# Nanobody substitutions against PTS sugar transporter subunit IIB

The target was PTS sugar transporter subunit IIB from Bacillota.

Target sequence: MKPTILVCCASSVATSTIVAGKVREILDDQGFDVEVIQSSFAEMNSKIEMRHPCLIMVTGAVSTPEDIPALVATPFLTGIGKEAIIEKMCEIVGQAVAGK

Starting nanobody, numbered sequentially along its chain: QVQLVETGGGLVQPGGSLKLSCAASGSGFYFSRMGWYRQAPGKQRELVATMAKYGYTESEDSVKGRFTISRDNAKNTVYLQMNSLKPEDTAVYYCNARVYRDSFYDYWGQGTQVTVSS

Co-folded model of the target and the binder:
Amino acid sequence: MKPTILVCCASSVATSTIVAGKVREILDDQGFDVEVIQSSFAEMNSKIEMRHPCLIMVTGAVSTPEDIPALVATPFLTGIGKEAIIEKMCEIVGQAVAGK
Amino acid sequence: QVQLVETGGGLVQPGGSLKLSCAASGSGFYFSRMGWYRQAPGKQRELVATMAKYGYTESEDSVKGRFTISRDNAKNTVYLQMNSLKPEDTAVYYCNARVYRDSFYDYWGQGTQVTVSS
């Protein structure tokens, strides 16, 4: 089963779609075979339980399980610190793909 | 803007070796893929090898086993070790960087001539 990245944004559905699109595009360019799914804050815990993501990308203040890596996705919206978040995302996902 | 500086081309006998180097500069860019393309006279530019930042590589079948791509991510530098060179490898070799900032952009070097003598 291919690794799953969960994108959870506090902002509008349009904002969540933009972040998920950028995440998917970057991971595809690295050659990672992964699935990117979106969630509202209200649905987040249910989707974590169902999908077991290897990485959670969040915008806003929300509690996530300690056993799953979580990154703040705000830089995809602001542009500030985007390089570092992309690098960390690709590192985590790369390890998950290799470890399966 | 991104600037790519290529080195290492030249004239070599069949069976010889060359190592190409391409250093990229530019702040605010994520260097997603770096690699090499080549263009022989009268032919279209073709892929030689590319490498993602985290180890994924793609290369042309005709160079597999002879050419090795590598990266130094700290220096944003890509290398192409070319062994067992053949006359049909004669071409201008172009460095390519596929970078991300607000979208994906492709940048190209000026090219370096590789000539394998007949």

Nothing was measured at the bench: all structures and effects on binding were computed.

## Alanine 52 to aspartate, tyrosine 54 to aspartate, arginine 101 to aspartate

In the binder's CDR2, Ala52 rested against the target's Gln30, and Tyr54 against its Cys90 and Glu91. Arg101, in CDR3, made a backbone hydrogen bond with the target's Lys82.

The three substitutions were predicted to weaken binding, and the starting design remained the running best. The variant could not be placed reliably, but adding negative charge near an already acidic surface may have caused repulsion.

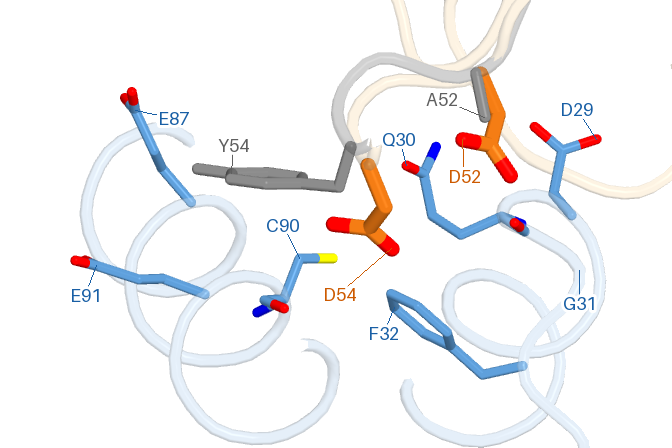
Tyrosine 54 and alanine 52 to aspartate, overlaid on the earlier pose near target Gln30, Cys90 and Glu91, with old side chains gray, new ones orange and target residues blue. The close-ups each come from a single predicted structure, whose polar contacts are dashed; only those that persist from model to model count as bonds in the text.

## Phenylalanine 29 to histidine, arginine 98 to methionine, aspartate 102 to proline

The binder's Arg98, in CDR3, formed a salt bridge with the target's Asp29. Phe29, in CDR1, only grazed the target's Glu83, as Asp102 did its Lys22 and Lys82.

The modelled interface deteriorated, and no dependable pose emerged. Uncharged methionine cannot form a salt bridge, a plausible cost, although the other two substitutions could have contributed.

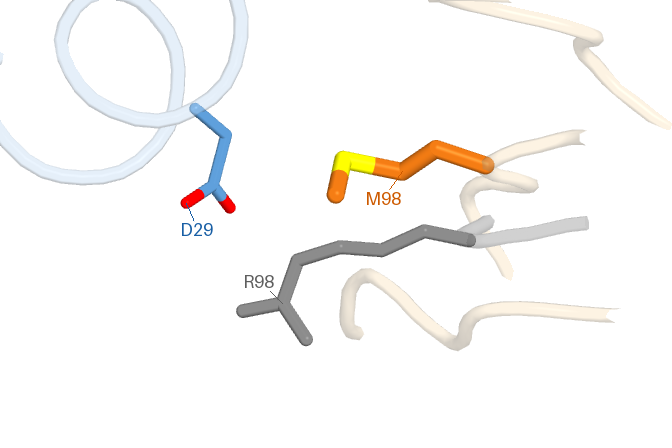
Arginine 98 to methionine beside target Asp29.

## Serine 32 to arginine, tyrosine 54 to phenylalanine, aspartate 102 to asparagine

Ser32, in the binder's CDR1, hydrogen-bonded to the target's Asp29 and Gln30. Tyr54 lay on target Cys90 and Glu91, while Asp102 was peripheral.

By the model, this variant was less likely to bind, and its position was uncertain. Arginine might seem a natural partner for an aspartate, but it may have been too long for the space serine occupied.

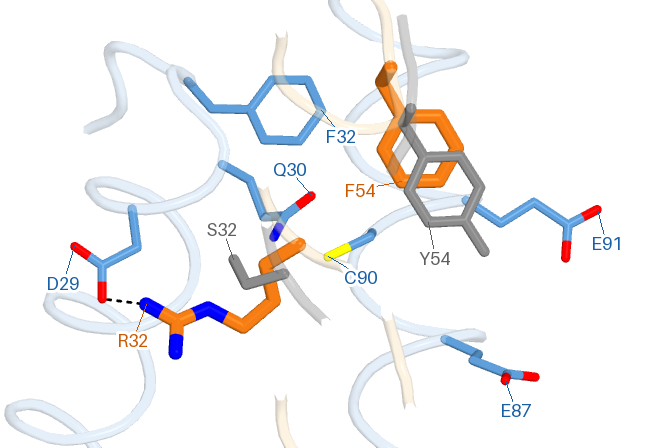
Tyrosine 54 to phenylalanine and serine 32 to arginine near target Asp29, Gln30, Glu87 and Cys90.

## Arginine 101 to aspartate

This substitution reversed the charge of a binder residue whose listed contact was a backbone hydrogen bond with the target's Lys82.

Predicted binding was essentially unchanged, though the pose was unreliable, and arginine was retained. A backbone bond needs no particular side chain, which may explain the tolerance. The result also suggested that the earlier three-aspartate variant had suffered mainly at positions 52 or 54.

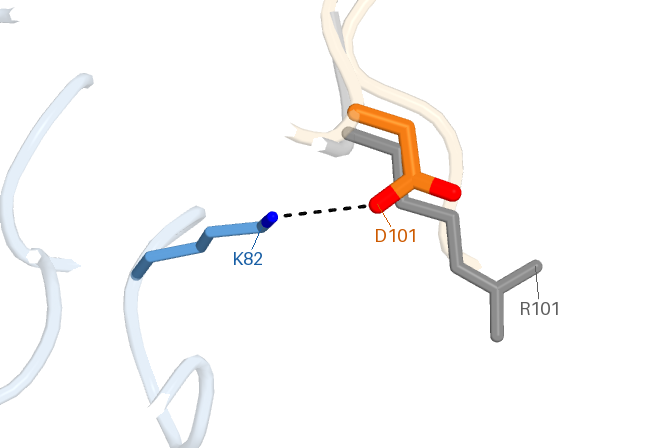
Arginine 101 to aspartate beside target Lys82.

## Serine 32 to arginine, arginine 98 to histidine

Both original binder residues engaged the target's Asp29, Ser32 through a hydrogen bond and Arg98 through a salt bridge. Ser32 also bonded to target Gln30.

The predicted effect was negative, with no trustworthy pose. Histidine is shorter than arginine and mostly neutral, so it probably could not replace the bridge. Crowding at position 32 was another possibility, and the two could not be separated.

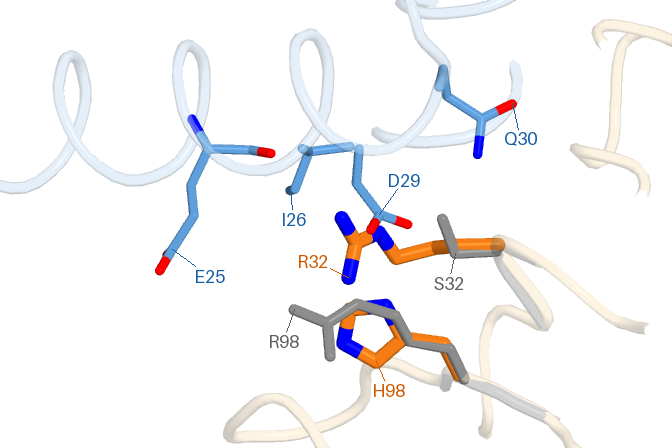
Serine 32 to arginine and arginine 98 to histidine, overlaid on the earlier pose near target Glu25, Asp29 and Gln30.

## Serine 32 to glycine, tyrosine 54 to phenylalanine, tyrosine 56 to histidine

The binder's Ser32 bonded to target Asp29 and Gln30, and Tyr54 leaned on target Cys90 and Glu91. Tyr56, also in CDR2, skimmed the target's Gln30 and Gly31.

The modelled interface improved, and this variant became the running best, carrying all three substitutions forward. Gly32 gave up serine's bonds, but Phe54 packed against target Gln30, Glu87 and Cys90 and made a backbone hydrogen bond with Gln30. His56 settled on the target's loop residue Gly31. The binder's Tyr30 and Arg33 also gained hydrogen bonds, to target Gln30 and Asp29 respectively. Smaller side chains may have let the loops sit closer, though no single substitution could be credited.

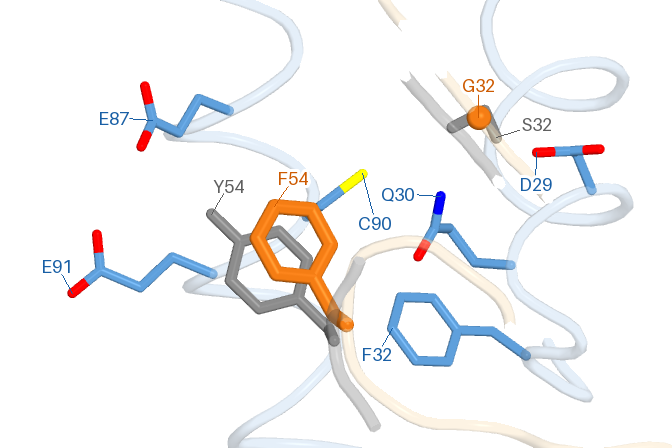
Tyrosine 54 to phenylalanine and serine 32 to glycine near target Asp29, Gln30, Glu87 and Cys90.

## Phenylalanine 29 to leucine, phenylalanine 54 to isoleucine

The binder's Phe29 had little contact beyond brushing target Glu83, whereas Phe54 lay against target Gln30, Glu87 and Cys90.

Replacing both rings was predicted to weaken binding, and the model found no convincing placement. Branched isoleucine may have covered the Cys90 patch less well than a flat ring, although an effect of Leu29 could not be excluded.

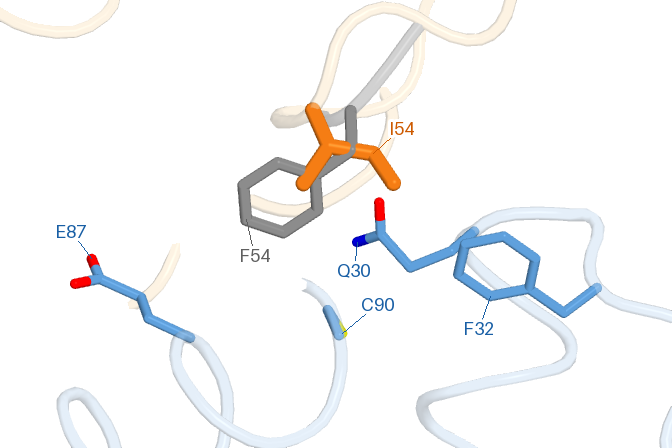
Phenylalanine 54 to isoleucine near target Gln30, Phe32, Glu87 and Cys90.

## Lysine 53 to phenylalanine, phenylalanine 104 to tyrosine

In the running best, CDR2's Lys53 only lightly touched the target's Gln30 and Glu83. Phe104, in CDR3, packed against the target's helical residues Glu25, Ile26 and Asp29.

This variant was far less likely to bind, by the model, and its pose was unresolved. Lys53 had formed a salt bridge with target Glu87 in the starting design, so its charge may still have mattered. Alternatively, tyrosine's hydroxyl may have fitted poorly against the helix.

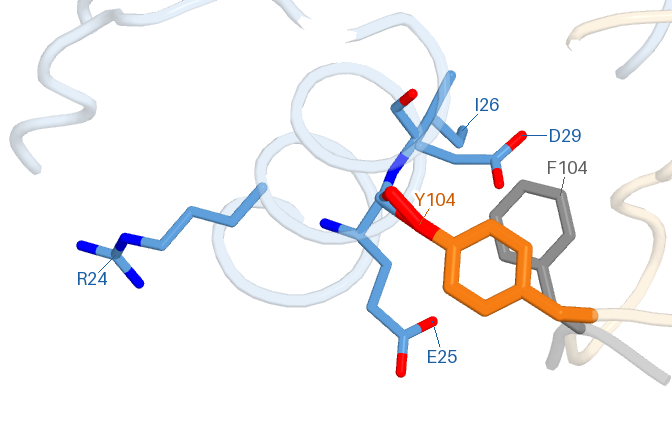
Phenylalanine 104 to tyrosine near target Glu25, Ile26 and Asp29.

## Histidine 56 to asparagine

The binder's His56 rested on Gly31 in the target's loop.

The substitution made no appreciable difference to predicted binding, and histidine stayed. Asn56 merely brushed target Gln30 and Gly31, suggesting that close packing at this edge contributed little.

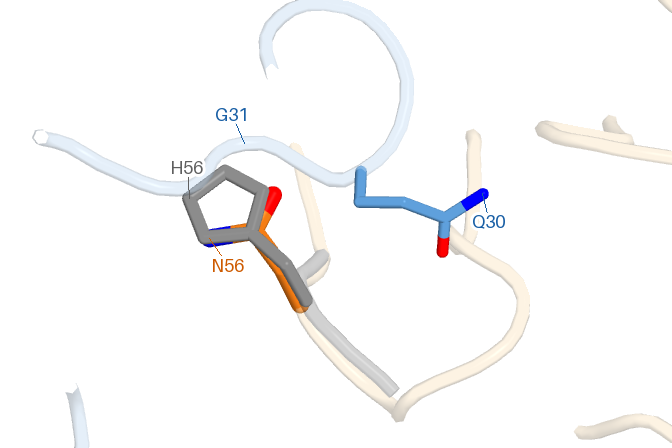
Histidine 56 to asparagine beside target Gln30 and Gly31.

## Tyrosine 100 to lysine

Tyr100, in the binder's CDR3, packed against the target's Ile26, Lys82 and Ile86.

The modelled interface deteriorated sharply, leaving no credible pose. Because this substitution came alone, the loss belonged to position 100. Lysine probably failed to cover the two isoleucines as a ring had, while bringing a positive charge near a hydrophobic patch and another lysine.

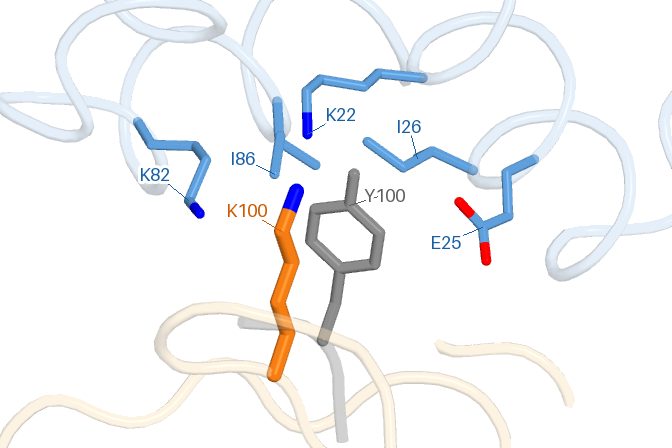
Tyrosine 100 to lysine, overlaid on the earlier pose near target Ile26, Lys82 and Ile86.

## Phenylalanine 54 to tryptophan

The binder's Phe54 covered target Gln30, Glu87 and Cys90, with a backbone hydrogen bond to Gln30.

The larger ring had a negative predicted effect, and its contacts could not be established. Aromatic character alone was apparently insufficient: the site seemed to suit a single ring better than tryptophan's two.

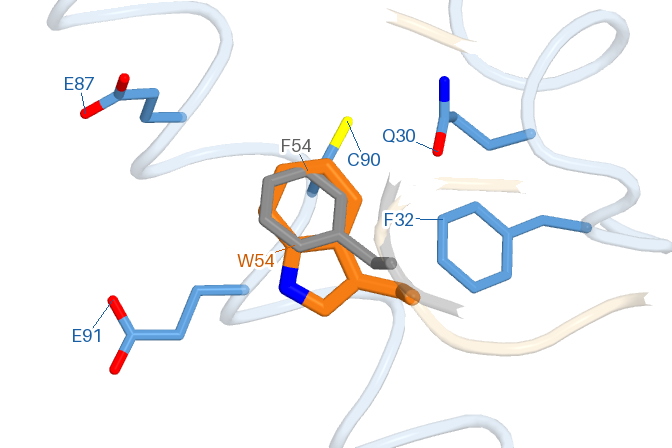
Phenylalanine 54 to tryptophan near target Gln30, Phe32, Glu87 and Cys90.

## Glycine 32 to serine, tyrosine 100 to lysine

The binder's Gly32 made only slight contact with target Asp29, while Tyr100 covered target Ile26, Lys82 and Ile86.

The pair was predicted to weaken binding greatly, and no reliable pose was found. Restoring the original serine did not rescue Lys100, which had produced a similarly large loss alone and was the likely cause here.

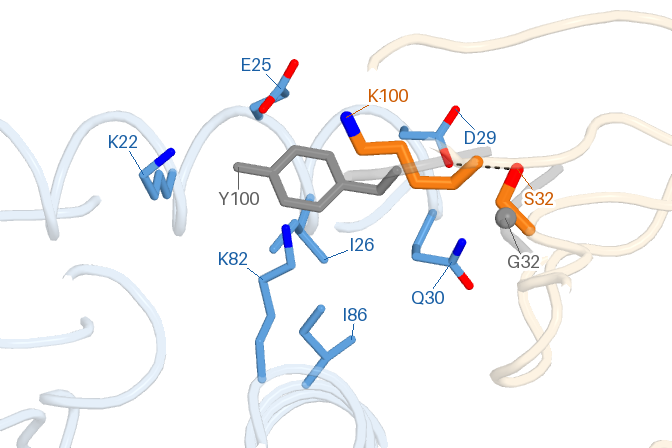
Tyrosine 100 to lysine and glycine 32 to serine near target Ile26, Asp29, Gln30 and Ile86.

## Tyrosine 30 to tryptophan

Tyr30, in the binder's CDR1, hydrogen-bonded to the target's Gln30 and packed against its Ile86.

By the model, the variant was far more likely to bind, and it became the running best. Trp30 contacted target Ile26, Gln30, Glu83, Ile86 and Glu87, and hydrogen-bonded to Glu87. Its broad ring system probably filled the space between the two helical stretches while offering an NH to the carboxylate. The gain came despite binder Phe54 losing its packing against target Gln30, and Arg101 its bond with target Lys82.

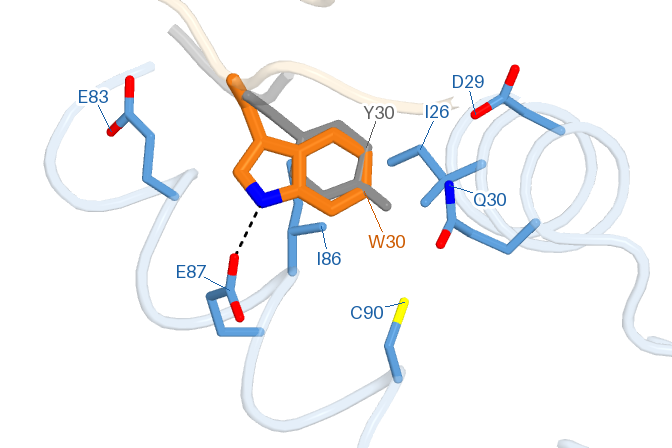
Tyrosine 30 to tryptophan among target Ile26, Gln30, Glu83, Ile86 and Glu87.

## Glycine 32 to alanine, phenylalanine 104 to leucine

The binder's Gly32 grazed target Asp29 and Gln30. Phe104 lay on target Glu25, Ile26 and Asp29, with a backbone hydrogen bond to Glu25.

The predicted effect was neutral, so neither substitution was adopted from this variant. Ala32 made a backbone hydrogen bond with target Gln30, and Leu104 kept phenylalanine's contacts except Ile26. Elsewhere, binder Arg33 traded a backbone bond with target Asp29 for a salt bridge, and Trp30 lost its packing against target Glu87. Gains and losses may have cancelled.

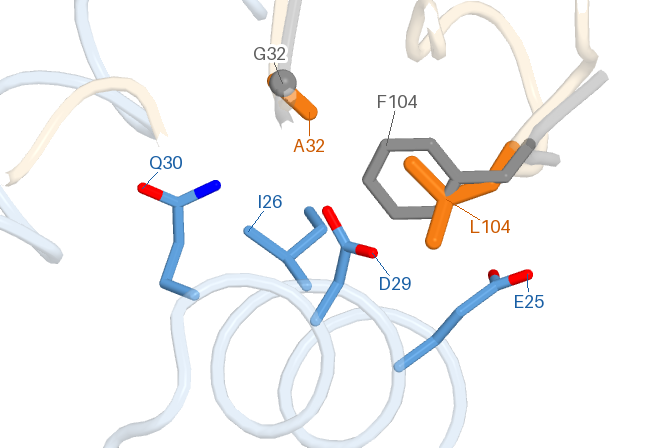
Phenylalanine 104 to leucine and glycine 32 to alanine near target Glu25, Ile26, Asp29 and Gln30.

## Glycine 28 to glutamate, alanine 52 to valine, arginine 98 to glutamine

Gly28, in the binder's CDR1, lay at the fringe of target Lys82 and Glu83. Ala52 packed against target Gln30, and Arg98 paired with target Asp29.

The modelled interface deteriorated markedly. Gln98 barely reached Asp29, Val52 still rested on Gln30, and Glu28 brushed Glu83. Binder Arg33 also lost a backbone bond with target Asp29. The missing salt bridge was a likely contributor, since every variant replacing Arg98 had fared worse, though always with other substitutions. Charge repulsion from Glu28 or crowding by valine could have added to it.

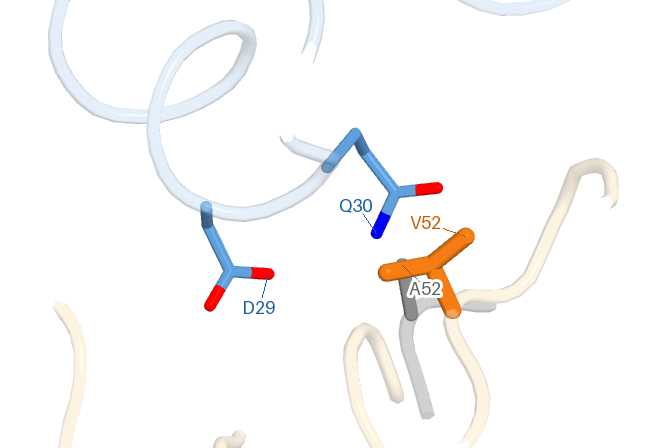
Alanine 52 to valine beside target Asp29 and Gln30.

## Phenylalanine 29 to tyrosine

The binder's Phe29 made only glancing contact with the target's Glu83.

The modelled interface neither improved nor deteriorated, and phenylalanine was kept. Tyr29 touched Glu83 just as lightly, so its added hydroxyl apparently found no useful partner.

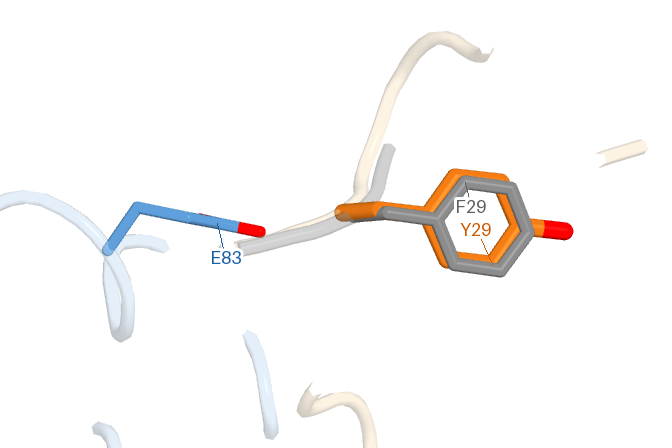
Phenylalanine 29 to tyrosine beside target Glu83.

## Tyrosine 100 to phenylalanine, phenylalanine 104 to leucine

The binder's Tyr100 sat on target Ile26, Lys82 and Ile86, and Phe104 on target Glu25, Ile26 and Asp29.

Together, the substitutions were predicted to strengthen binding, making this the running best. Phe100 kept tyrosine's contacts and added target Lys22, while Leu104 again gave up Ile26. Binder Gly28 gained a backbone hydrogen bond with target Lys82, and Trp30 lost its packing against Glu87 but kept the hydrogen bond. Removing the hydroxyl may have suited the hydrophobic patch. Leu104 had earlier been part of a neutral variant, which pointed toward Phe100, but neither was tried alone.

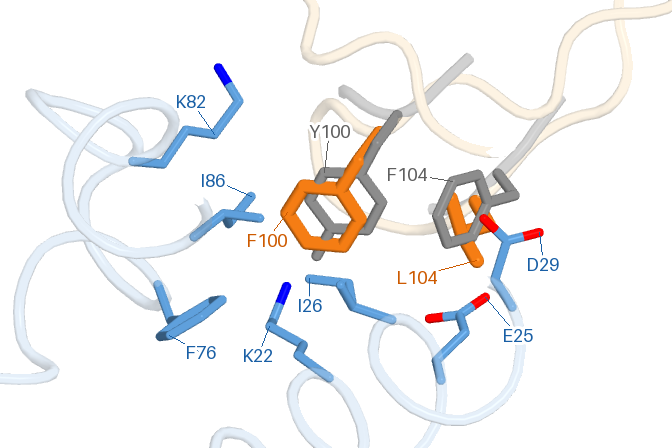
Tyrosine 100 to phenylalanine and phenylalanine 104 to leucine near target Lys22, Glu25, Ile26, Lys82 and Ile86.

## The overall best design

The best design carried Trp30, Gly32, Phe54, His56, Phe100 and Leu104. It was far more likely to bind than the starting design, by the model, and its interface was predicted with confidence.

Final sequence: QVQLVETGGGLVQPGGSLKLSCAASGSGFWFGRMGWYRQAPGKQRELVATMAKFGHTESEDSVKGRFTISRDNAKNTVYLQMNSLKPEDTAVYYCNARVFRDSLYDYWGQGTQVTVSS

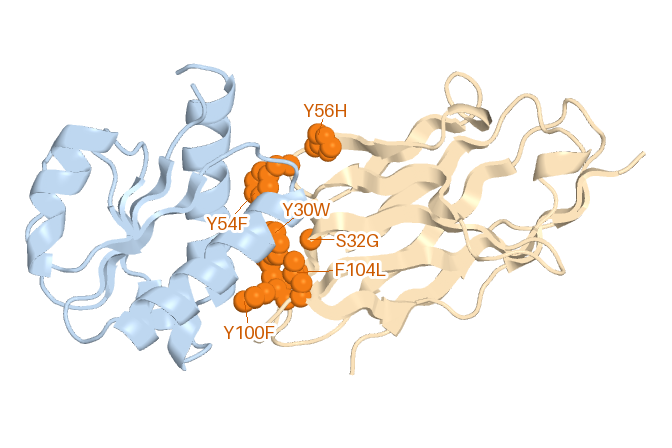
The whole final complex, with the target pale blue, the binder pale orange and side chains that differ from the start as orange spheres.

## What the predictions favored for this target

The predictions favored aromatic cover for the target's Ile26 and Ile86, supplied by tryptophan at binder position 30 and phenylalanine at 100. Tryptophan 30, which also hydrogen-bonded to target Glu87, gave the clearest single gain. At binder position 54, a single ring suited the Cys90 patch, while position 104 accepted leucine or phenylalanine against target Glu25 and Asp29.

Around this core, the favored design met acidic residues with positive ones: binder Arg98 paired with target Asp29, and Lys53 with target Glu87. Binder Arg33 added hydrogen bonds to Asp29. Small residues at binder positions 32 and 52 appeared to suit the close approach to target Gln30, whereas positions 29, 56 and 101 each tolerated a lone substitution.

The predictions argued most directly against lysine at binder position 100 and tryptophan at 54. With less certainty, because the substitutions came in groups, they also disfavored arginine at 32, aspartates in CDR2, and removing the positive charge at 53 or 98.